The target is toxin Doc from Actinomycetes: MELRIDIRWLLDRQERVLGKELEVRDYSGLVAAIARHRVNTPHLDVGEPDAYWRAAALLDTIVLQRPLPARNELYGRAVAEAYLEVSGETLAASQQEWIQLIQDIRALRLTAYDIADRLRSWRQI

The starting antibody Fv, with heavy chain (HC) and light chain (LC) each numbered sequentially: VH: QVQLVQSGAEVKKPGSSVKVSCKASGYTFTDYGISWVRQAPGQGLEWMGRINPLSGYANYAQKFQGRVTITADKSTSTAYMELSSLRSEDTAVYYCARSLKYGYTSVAYAYWGQGTTVTVSS VL: QSVLTQPPSASGTPGQRVTISCSGSSSNILRDDVNWYQQLPGTAPKLLIYDNNKRLRGVPDRFSGSKSGTSASLAISGLQSEDEADYYCAADDRSNWTAVFGGGIKLTVL

This is the structural model for those sequences.
Amino acid sequence: MELRIDIRWLLDRQERVLGKELEVRDYSGLVAAIARHRVNTPHLDVGEPDAYWRAAALLDTIVLQRPLPARNELYGRAVAEAYLEVSGETLAASQQEWIQLIQDIRALRLTAYDIADRLRSWRQI
Amino acid sequence: QVQLVQSGAEVKKPGSSVKVSCKASGYTFTDYGISWVRQAPGQGLEWMGRINPLSGYANYAQKFQGRVTITADKSTSTAYMELSSLRSEDTAVYYCARSLKYGYTSVAYAYWGQGTTVTVSS
Amino acid sequence: QSVLTQPPSASGTPGQRVTISCSGSSSNILRDDVNWYQQLPGTAPKLLIYDNNKRLRGVPDRFSGSKSGTSASLAISGLQSEDEADYYCAADDRSNWTAVFGGGIKLTVL
Repeated sequence: MELRIDIRWLLDRQERVLGKELEVRDYSGLVAAIARHRVNTPHLDVGEPDAYWRAAALLDTIVLQRPLPARNELYGRAVAEAYLEVSGETLAASQQEWIQLIQDIRALRLTAYDIADRLRSWRQI
Repeated sequence: QVQLVQSGAEVKKPGSSVKVSCKASGYTFTDYGISWVRQAPGQGLEWMGRINPLSGYANYAQKFQGRVTITADKSTSTAYMELSSLRSEDTAVYYCARSLKYGYTSVAYAYWGQGTTVTVSS
Repeated sequence: QSVLTQPPSASGTPGQRVTISCSGSSSNILRDDVNWYQQLPGTAPKLLIYDNNKRLRGVPDRFSGSKSGTSASLAISGLQSEDEADYYCAADDRSNWTAVFGGGIKLTVL
């Protein structure tokens, strides 16, 4: 069963990972991330969304919409990893692989589907 | 309805450059990556590079790094591949291709141009 | 040297089942999906199988794909004379997001 999260889950992750020093600056970015990850038919040219696509939607939206004043990259990664772990998936990726993915996201090189493919390639076998 | 139409055959001298065009129609140009694949006579397929037409970001196979430049013009829905410092072994048919899937990095190329023959001879 | 290794040729007779292999590594086939192409002489390649085992619309049921570890296979059952072609596997390389093709395999139908 695929996990659907809400804004309280995101705020809890923000607090656990970053502490209370970084206040949410733009709640609309969190609302957008929640809405996007819940879509069941995101595009007709792709198959059914899976946990990797939903994690990618969260990661992409957080990194690009920048709901925090700083460290949105760390926050987005933490959310994606936590989402996949609760969904029963574990990633095997180096720090450099994560840095490159986030750089590619920020440079607008990837869609959420491309990001999902990269996350899926990192699954523990 | 998706079509990729490439520019015509070219004959080039060693040391020169060639620029092949790939005009896309029947879809939203910036939603899908364009990739370039070549095939020398009697040889296999060789991936050259790809471009994200929205951002302009391209990446290349190591073999072609420094000699190939892939670009896209959003206003004309046209991708270009330029190969410099041509050698006789660059004689090949050059194809552009678009992925089946929405996005930029998939290697599932469902749509191909007709190919452009480039002949490098002295 | 192709990053994905395919035997240079294979053969079969009409009605036979043939299997075409593709060997890669942990940086490509193990973690990324494999796609299969057919190329008839003088034409552009045609996508047959994507995402390891999914047939593109219009591809006959006798074509099937599979993947195990760092290897992938394309199987053709009920071989027909029009299946005589070159076959290529393709995948992304995870380390730098480049793509690779196998060296290709010429299938002859006797």

All structures and effects on binding come from computation, not experiment.

Trial 1 makes LC W97A in CDR-L3, where the tryptophan rests against target Arg118. Our model estimates that this diminishes binding relative to the starting design, which remains the incumbent, or best design so far. The alanine makes no lasting contact and the antibody sits differently, so the large ring probably helps hold it in position.

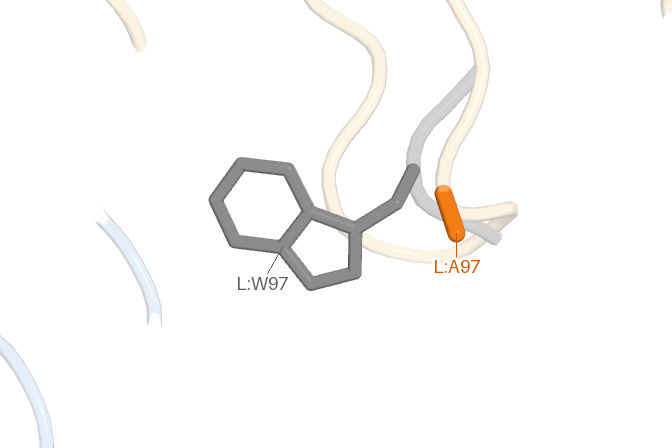
LC W97A, with the old side chain (gray) overlaid on the pose of the new (orange) and no target residue (blue elsewhere) near enough to draw. Each close-up shows one of several predicted models, with close polar atoms joined by dashes; the description keeps to bonds found in a majority of the models.

Trial 2 evaluates LC L30G/D32M in CDR-L1. The leucine lies against target Ile125, and the aspartate grazes target Ser121. This binder is predicted to bind about as strongly as the incumbent, which stays. Both new residues only brush those same partners, and HC Thr105 and LC Arg31 lose some packing. The leucine's contact appears dispensable, at least in this pairing.

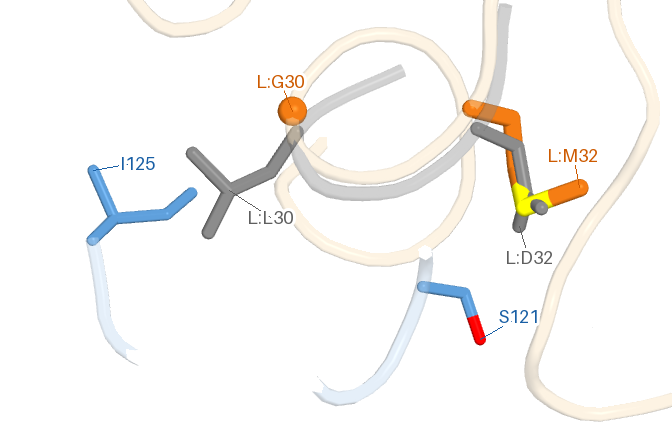
LC L30G/D32M beside target Ser121 and Ile125.

Trial 3 makes HC Y104S/T105M in CDR-H3. Both original residues hydrogen-bond to target Asp114 through their backbones; the threonine adds a side-chain bond, and the tyrosine leans on target Thr111. The variant is expected to be a far weaker binder. It cannot be placed reliably on the target, perhaps because the ring, the threonine hydroxyl or both help anchor the loop.

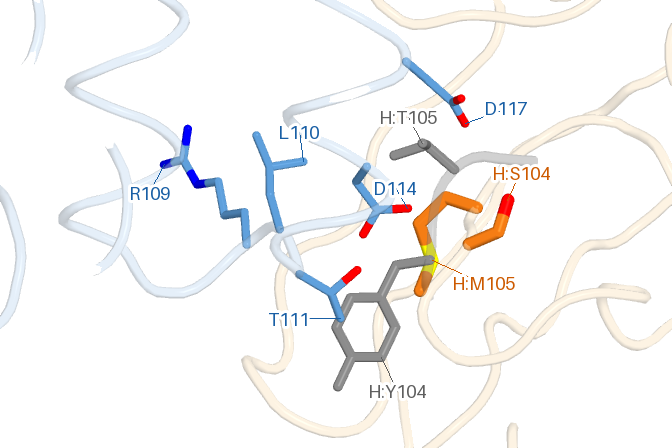
HC Y104S/T105M overlaid on the earlier pose, near target Thr111 and Asp114.

Trial 4 combines HC S55H/LC R31N. The CDR-H2 serine skims target Ala107, Leu108 and Arg109, while the arginine hydrogen-bonds to the backbone of target Ser121 and Arg123. This binder is predicted to underperform the incumbent by a wide margin. Its placement is uncertain. Asparagine may be too short to replace the arginine's bonds, but the histidine could also contribute.

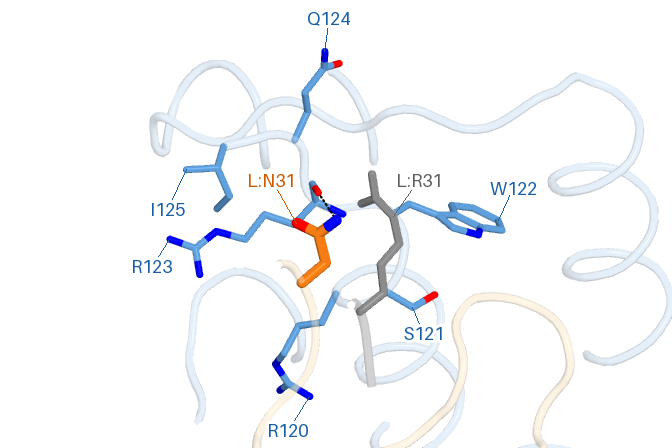
LC R31N beside target Arg120 through Ile125.

Trial 5 makes LC R94K. This CDR-L3 arginine forms a salt bridge with target Glu97, bonds to the backbone of target Ser121 and lies against target Trp122. Our model estimates essentially unchanged binding, and the incumbent stays. Lysine only rests against target Ser121, suggesting that the arginine's particular contacts are not essential.

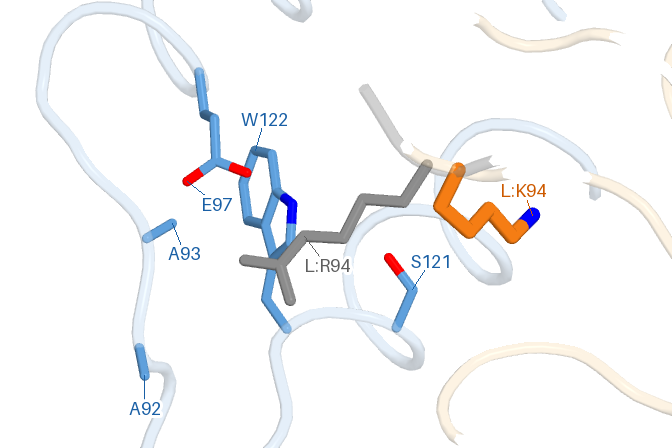
LC R94K near target Glu97, Ser121 and Trp122.

Trial 6 evaluates HC Y32W/LC R31E. The CDR-H1 tyrosine hydrogen-bonds to target Asp45, and the arginine to the target backbone at Ser121 and Arg123. This binder is predicted to bind much more weakly than the incumbent. No dependable arrangement emerges. Glutamate cannot donate hydrogen bonds to backbone carbonyls and tryptophan lacks the hydroxyl, so either substitution could be responsible.

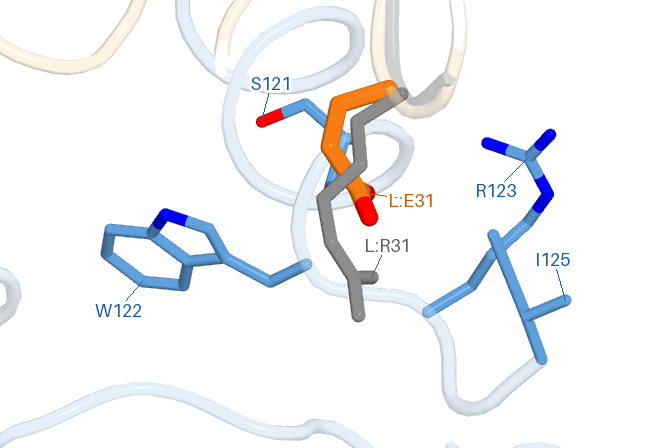
LC R31E overlaid on the earlier pose, near target Ser121 and Arg123.

Trial 7 makes HC Y104D/LC W97N, replacing the rings that meet target Thr111 and Arg118, respectively. The variant is computed to be a far weaker binder. Its contacts cannot be assigned. Besides removing two aromatic surfaces, it may bring a negative charge too near target Asp114.

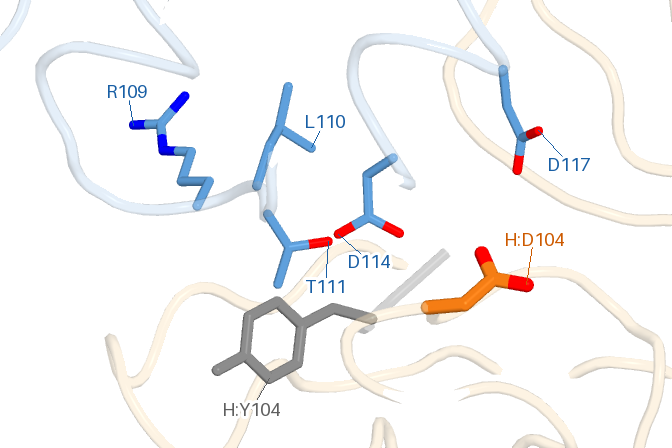
HC Y104D overlaid on the earlier pose, near target Thr111, Asp114 and Asp117.

Trial 8 pairs HC L100N/LC R94Q. The CDR-H3 leucine lightly touches target Asp45, and the arginine pairs with target Glu97. This binder is predicted to fall far behind the incumbent. The model cannot settle on a complex. Since lysine is tolerated at LC 94, losing the positive charge may matter, although the leucine's removal is an equally open explanation.

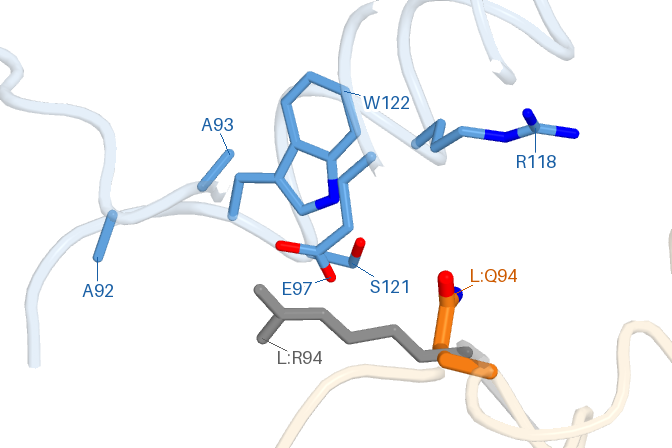
LC R94Q overlaid on the earlier pose, near target Glu97, Ser121 and Trp122.

Trial 9 makes HC Y102R/T105I. The tyrosine nestles against target His43, Thr111 and Tyr113, and the threonine bonds to target Asp114. Our model estimates sharply diminished binding. There is no trustworthy structure to inspect, but arginine may fit the ring's site poorly, and isoleucine, though branched like threonine, has no hydroxyl to offer the carboxylate.

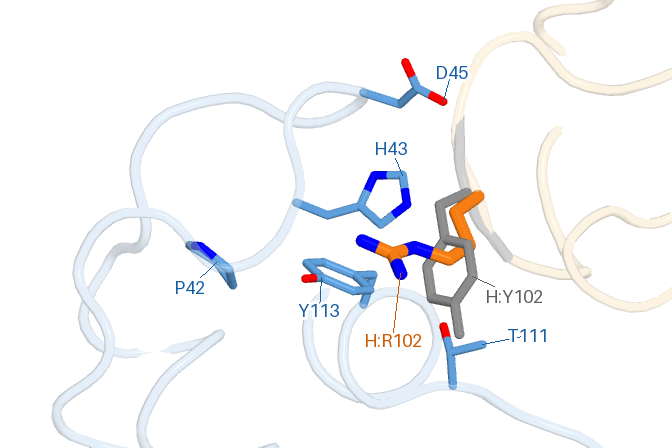
HC Y102R overlaid on the earlier pose, near target His43, Thr111 and Tyr113.

Trial 10 evaluates HC L100Y/LC W97D, replacing the leucine near target Asp45 and the tryptophan against target Arg118. This binder is expected to bind far more weakly than the incumbent. Its position is unresolved. Aspartate could in principle pair with target Arg118, yet the result fits trial 1's suggestion that the ring matters. The new tyrosine's share is unknown.

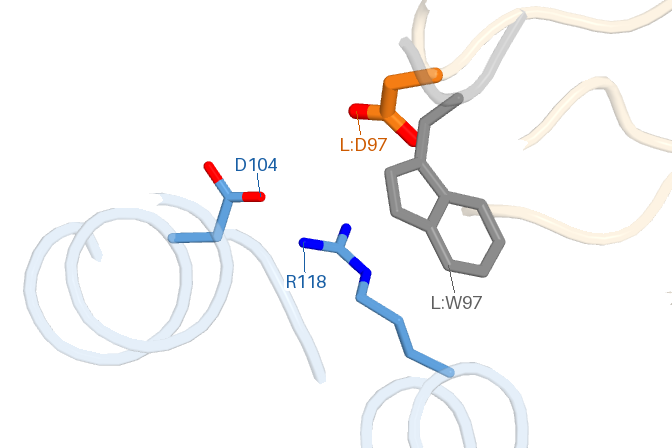
LC W97D overlaid on the earlier pose, near target Asp104 and Arg118.

Trial 11 makes HC Y102W/LC R94G. The tyrosine contacts target His43, Thr111 and Tyr113, and the arginine contacts target Glu97, Ser121 and Trp122. The variant is modelled as a much weaker binder. It finds no convincing fit. Tryptophan may be too bulky, or glycine may cost CDR-L3 both charge and rigidity.

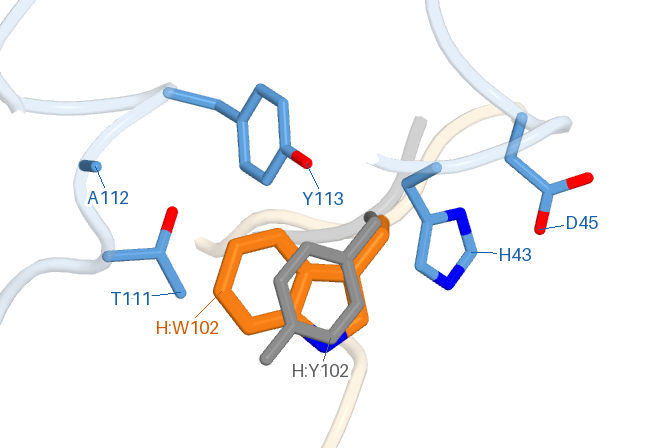
HC Y102W overlaid on the earlier pose, near target His43, Thr111 and Tyr113.

Trial 12 combines HC G103S/LC R94K. The CDR-H3 glycine just reaches target Thr111 and Asp114, and the arginine bridges to target Glu97. This binder is predicted to outbind the incumbent, and both substitutions carry forward. The serine hydrogen-bonds to target Asp114, HC Tyr102 gains a backbone bond to target Thr111, and the lysine rests against target Ser121. Because LC R94K alone is neutral, the gain probably comes from the serine giving that carboxylate another donor.

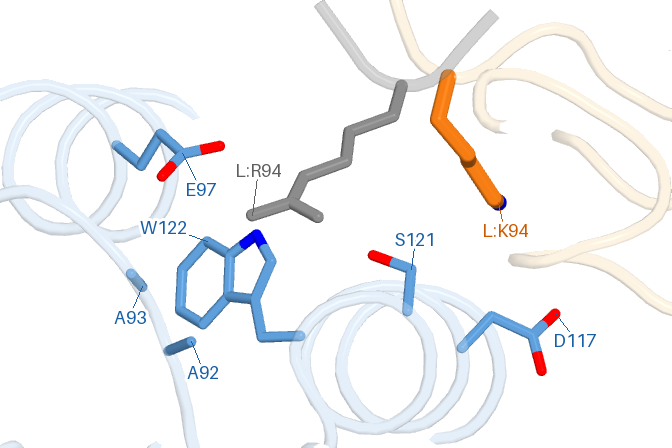
LC R94K near target Glu97, Asp117, Ser121 and Trp122.

Trial 13 makes HC S55I, where the serine now skims target Ala107 and Leu108. Our model estimates that this boosts binding, making it the new incumbent. Isoleucine fits against target Leu108 and Arg109, probably burying nonpolar surface that serine leaves exposed. LC Asp33 also comes near the like-charged target Asp117, apparently at a tolerable cost.

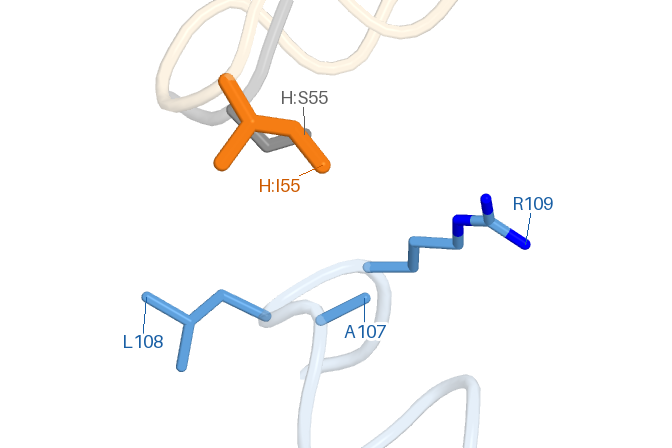
HC S55I beside target Ala107, Leu108 and Arg109.

Trial 14 evaluates HC A108S/LC D32M, in CDR-H3 and CDR-L1. Neither original residue has a persistent target contact in the incumbent. This binder is predicted to bind more strongly, and both substitutions are kept. The serine still has no lasting contact, and the methionine only brushes target Asp117 and Ser121. However, salt bridges appear from LC Asp33 to target Arg120 and from LC Lys94 to target Glu97. The benefit may be indirect, and neither substitution can be credited alone.

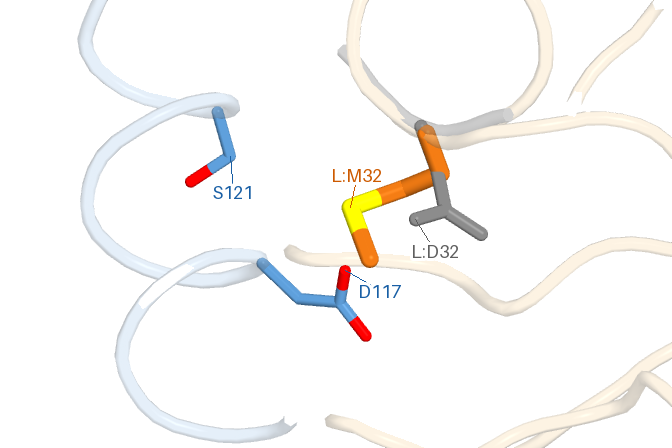
LC D32M beside target Asp117 and Ser121.

Trial 15 makes HC Y57G, removing a CDR-H2 ring that lies against target Arg109. The variant is predicted to be about equally effective, so the incumbent stays. Glycine supplies no replacement contact, which suggests that this ring contributes little despite touching the target.

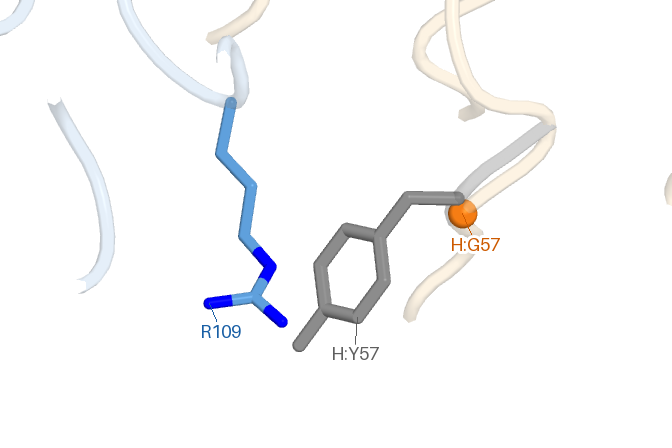
HC Y57G beside target Arg109.

Trial 16 pairs HC Y104H/LC R31Y. The original tyrosine covers target Leu110 and Thr111, and the arginine bonds to the backbone of target Ser121 and Arg123. This binder is predicted to underperform the incumbent and is set aside. Histidine keeps the backbone bond to target Asp114 but loses the packing. The new tyrosine lies along target Ser121, Arg123 and Ile125 and bonds to Arg123 through its own backbone, while LC Trp97 gains contacts. These additions apparently fail to offset the lost packing, the arginine's bonds and the two salt bridges from trial 14, which also disappear.

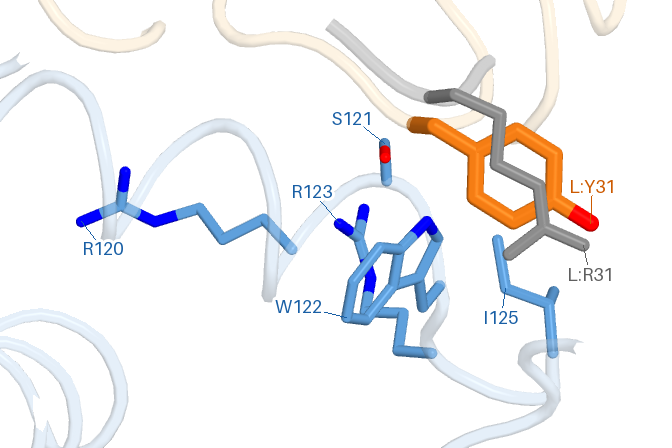
LC R31Y near target Ser121, Arg123 and Ile125.

The best design carries HC S55I/G103S/A108S and LC D32M/R94K, and is predicted to bind far better than the start: VH: QVQLVQSGAEVKKPGSSVKVSCKASGYTFTDYGISWVRQAPGQGLEWMGRINPLIGYANYAQKFQGRVTITADKSTSTAYMELSSLRSEDTAVYYCARSLKYSYTSVSYAYWGQGTTVTVSS VL: QSVLTQPPSASGTPGQRVTISCSGSSSNILRMDVNWYQQLPGTAPKLLIYDNNKRLRGVPDRFSGSKSGTSASLAISGLQSEDEADYYCAADDKSNWTAVFGGGIKLTVL

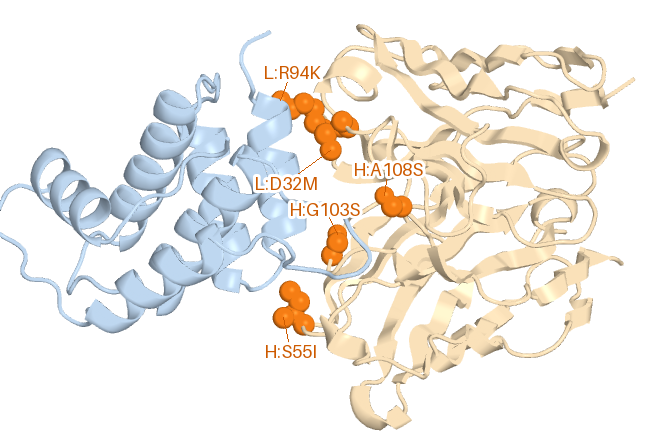
The final complex, with the target pale blue, the binder pale orange and the substituted side chains as orange spheres.

The predictions favor a CDR-H3 that surrounds target Asp114 with hydrogen-bond donors: small hydroxyl side chains at HC 103 and 105, supported by the backbone at HC 104 and 105. They favor keeping tyrosines at HC 102 and 104 around target Thr111, a hydrophobic side chain at HC 55 against target Leu108 and Arg109, and tryptophan at LC 97 against target Arg118. Arginine at LC 31 suits the exposed target backbone, and either arginine or lysine at LC 94 serves near target Glu97. HC Ser108 and LC Met32 are favored as a pair, while HC 57 and LC 30 appear permissive.

The predictions argue against removing the LC Trp97 ring. They also discourage replacing HC Tyr102, HC Tyr104, HC Thr105 or LC Arg31, or neutralizing LC 94, although those warnings rest on paired substitutions and are less certain for any single position.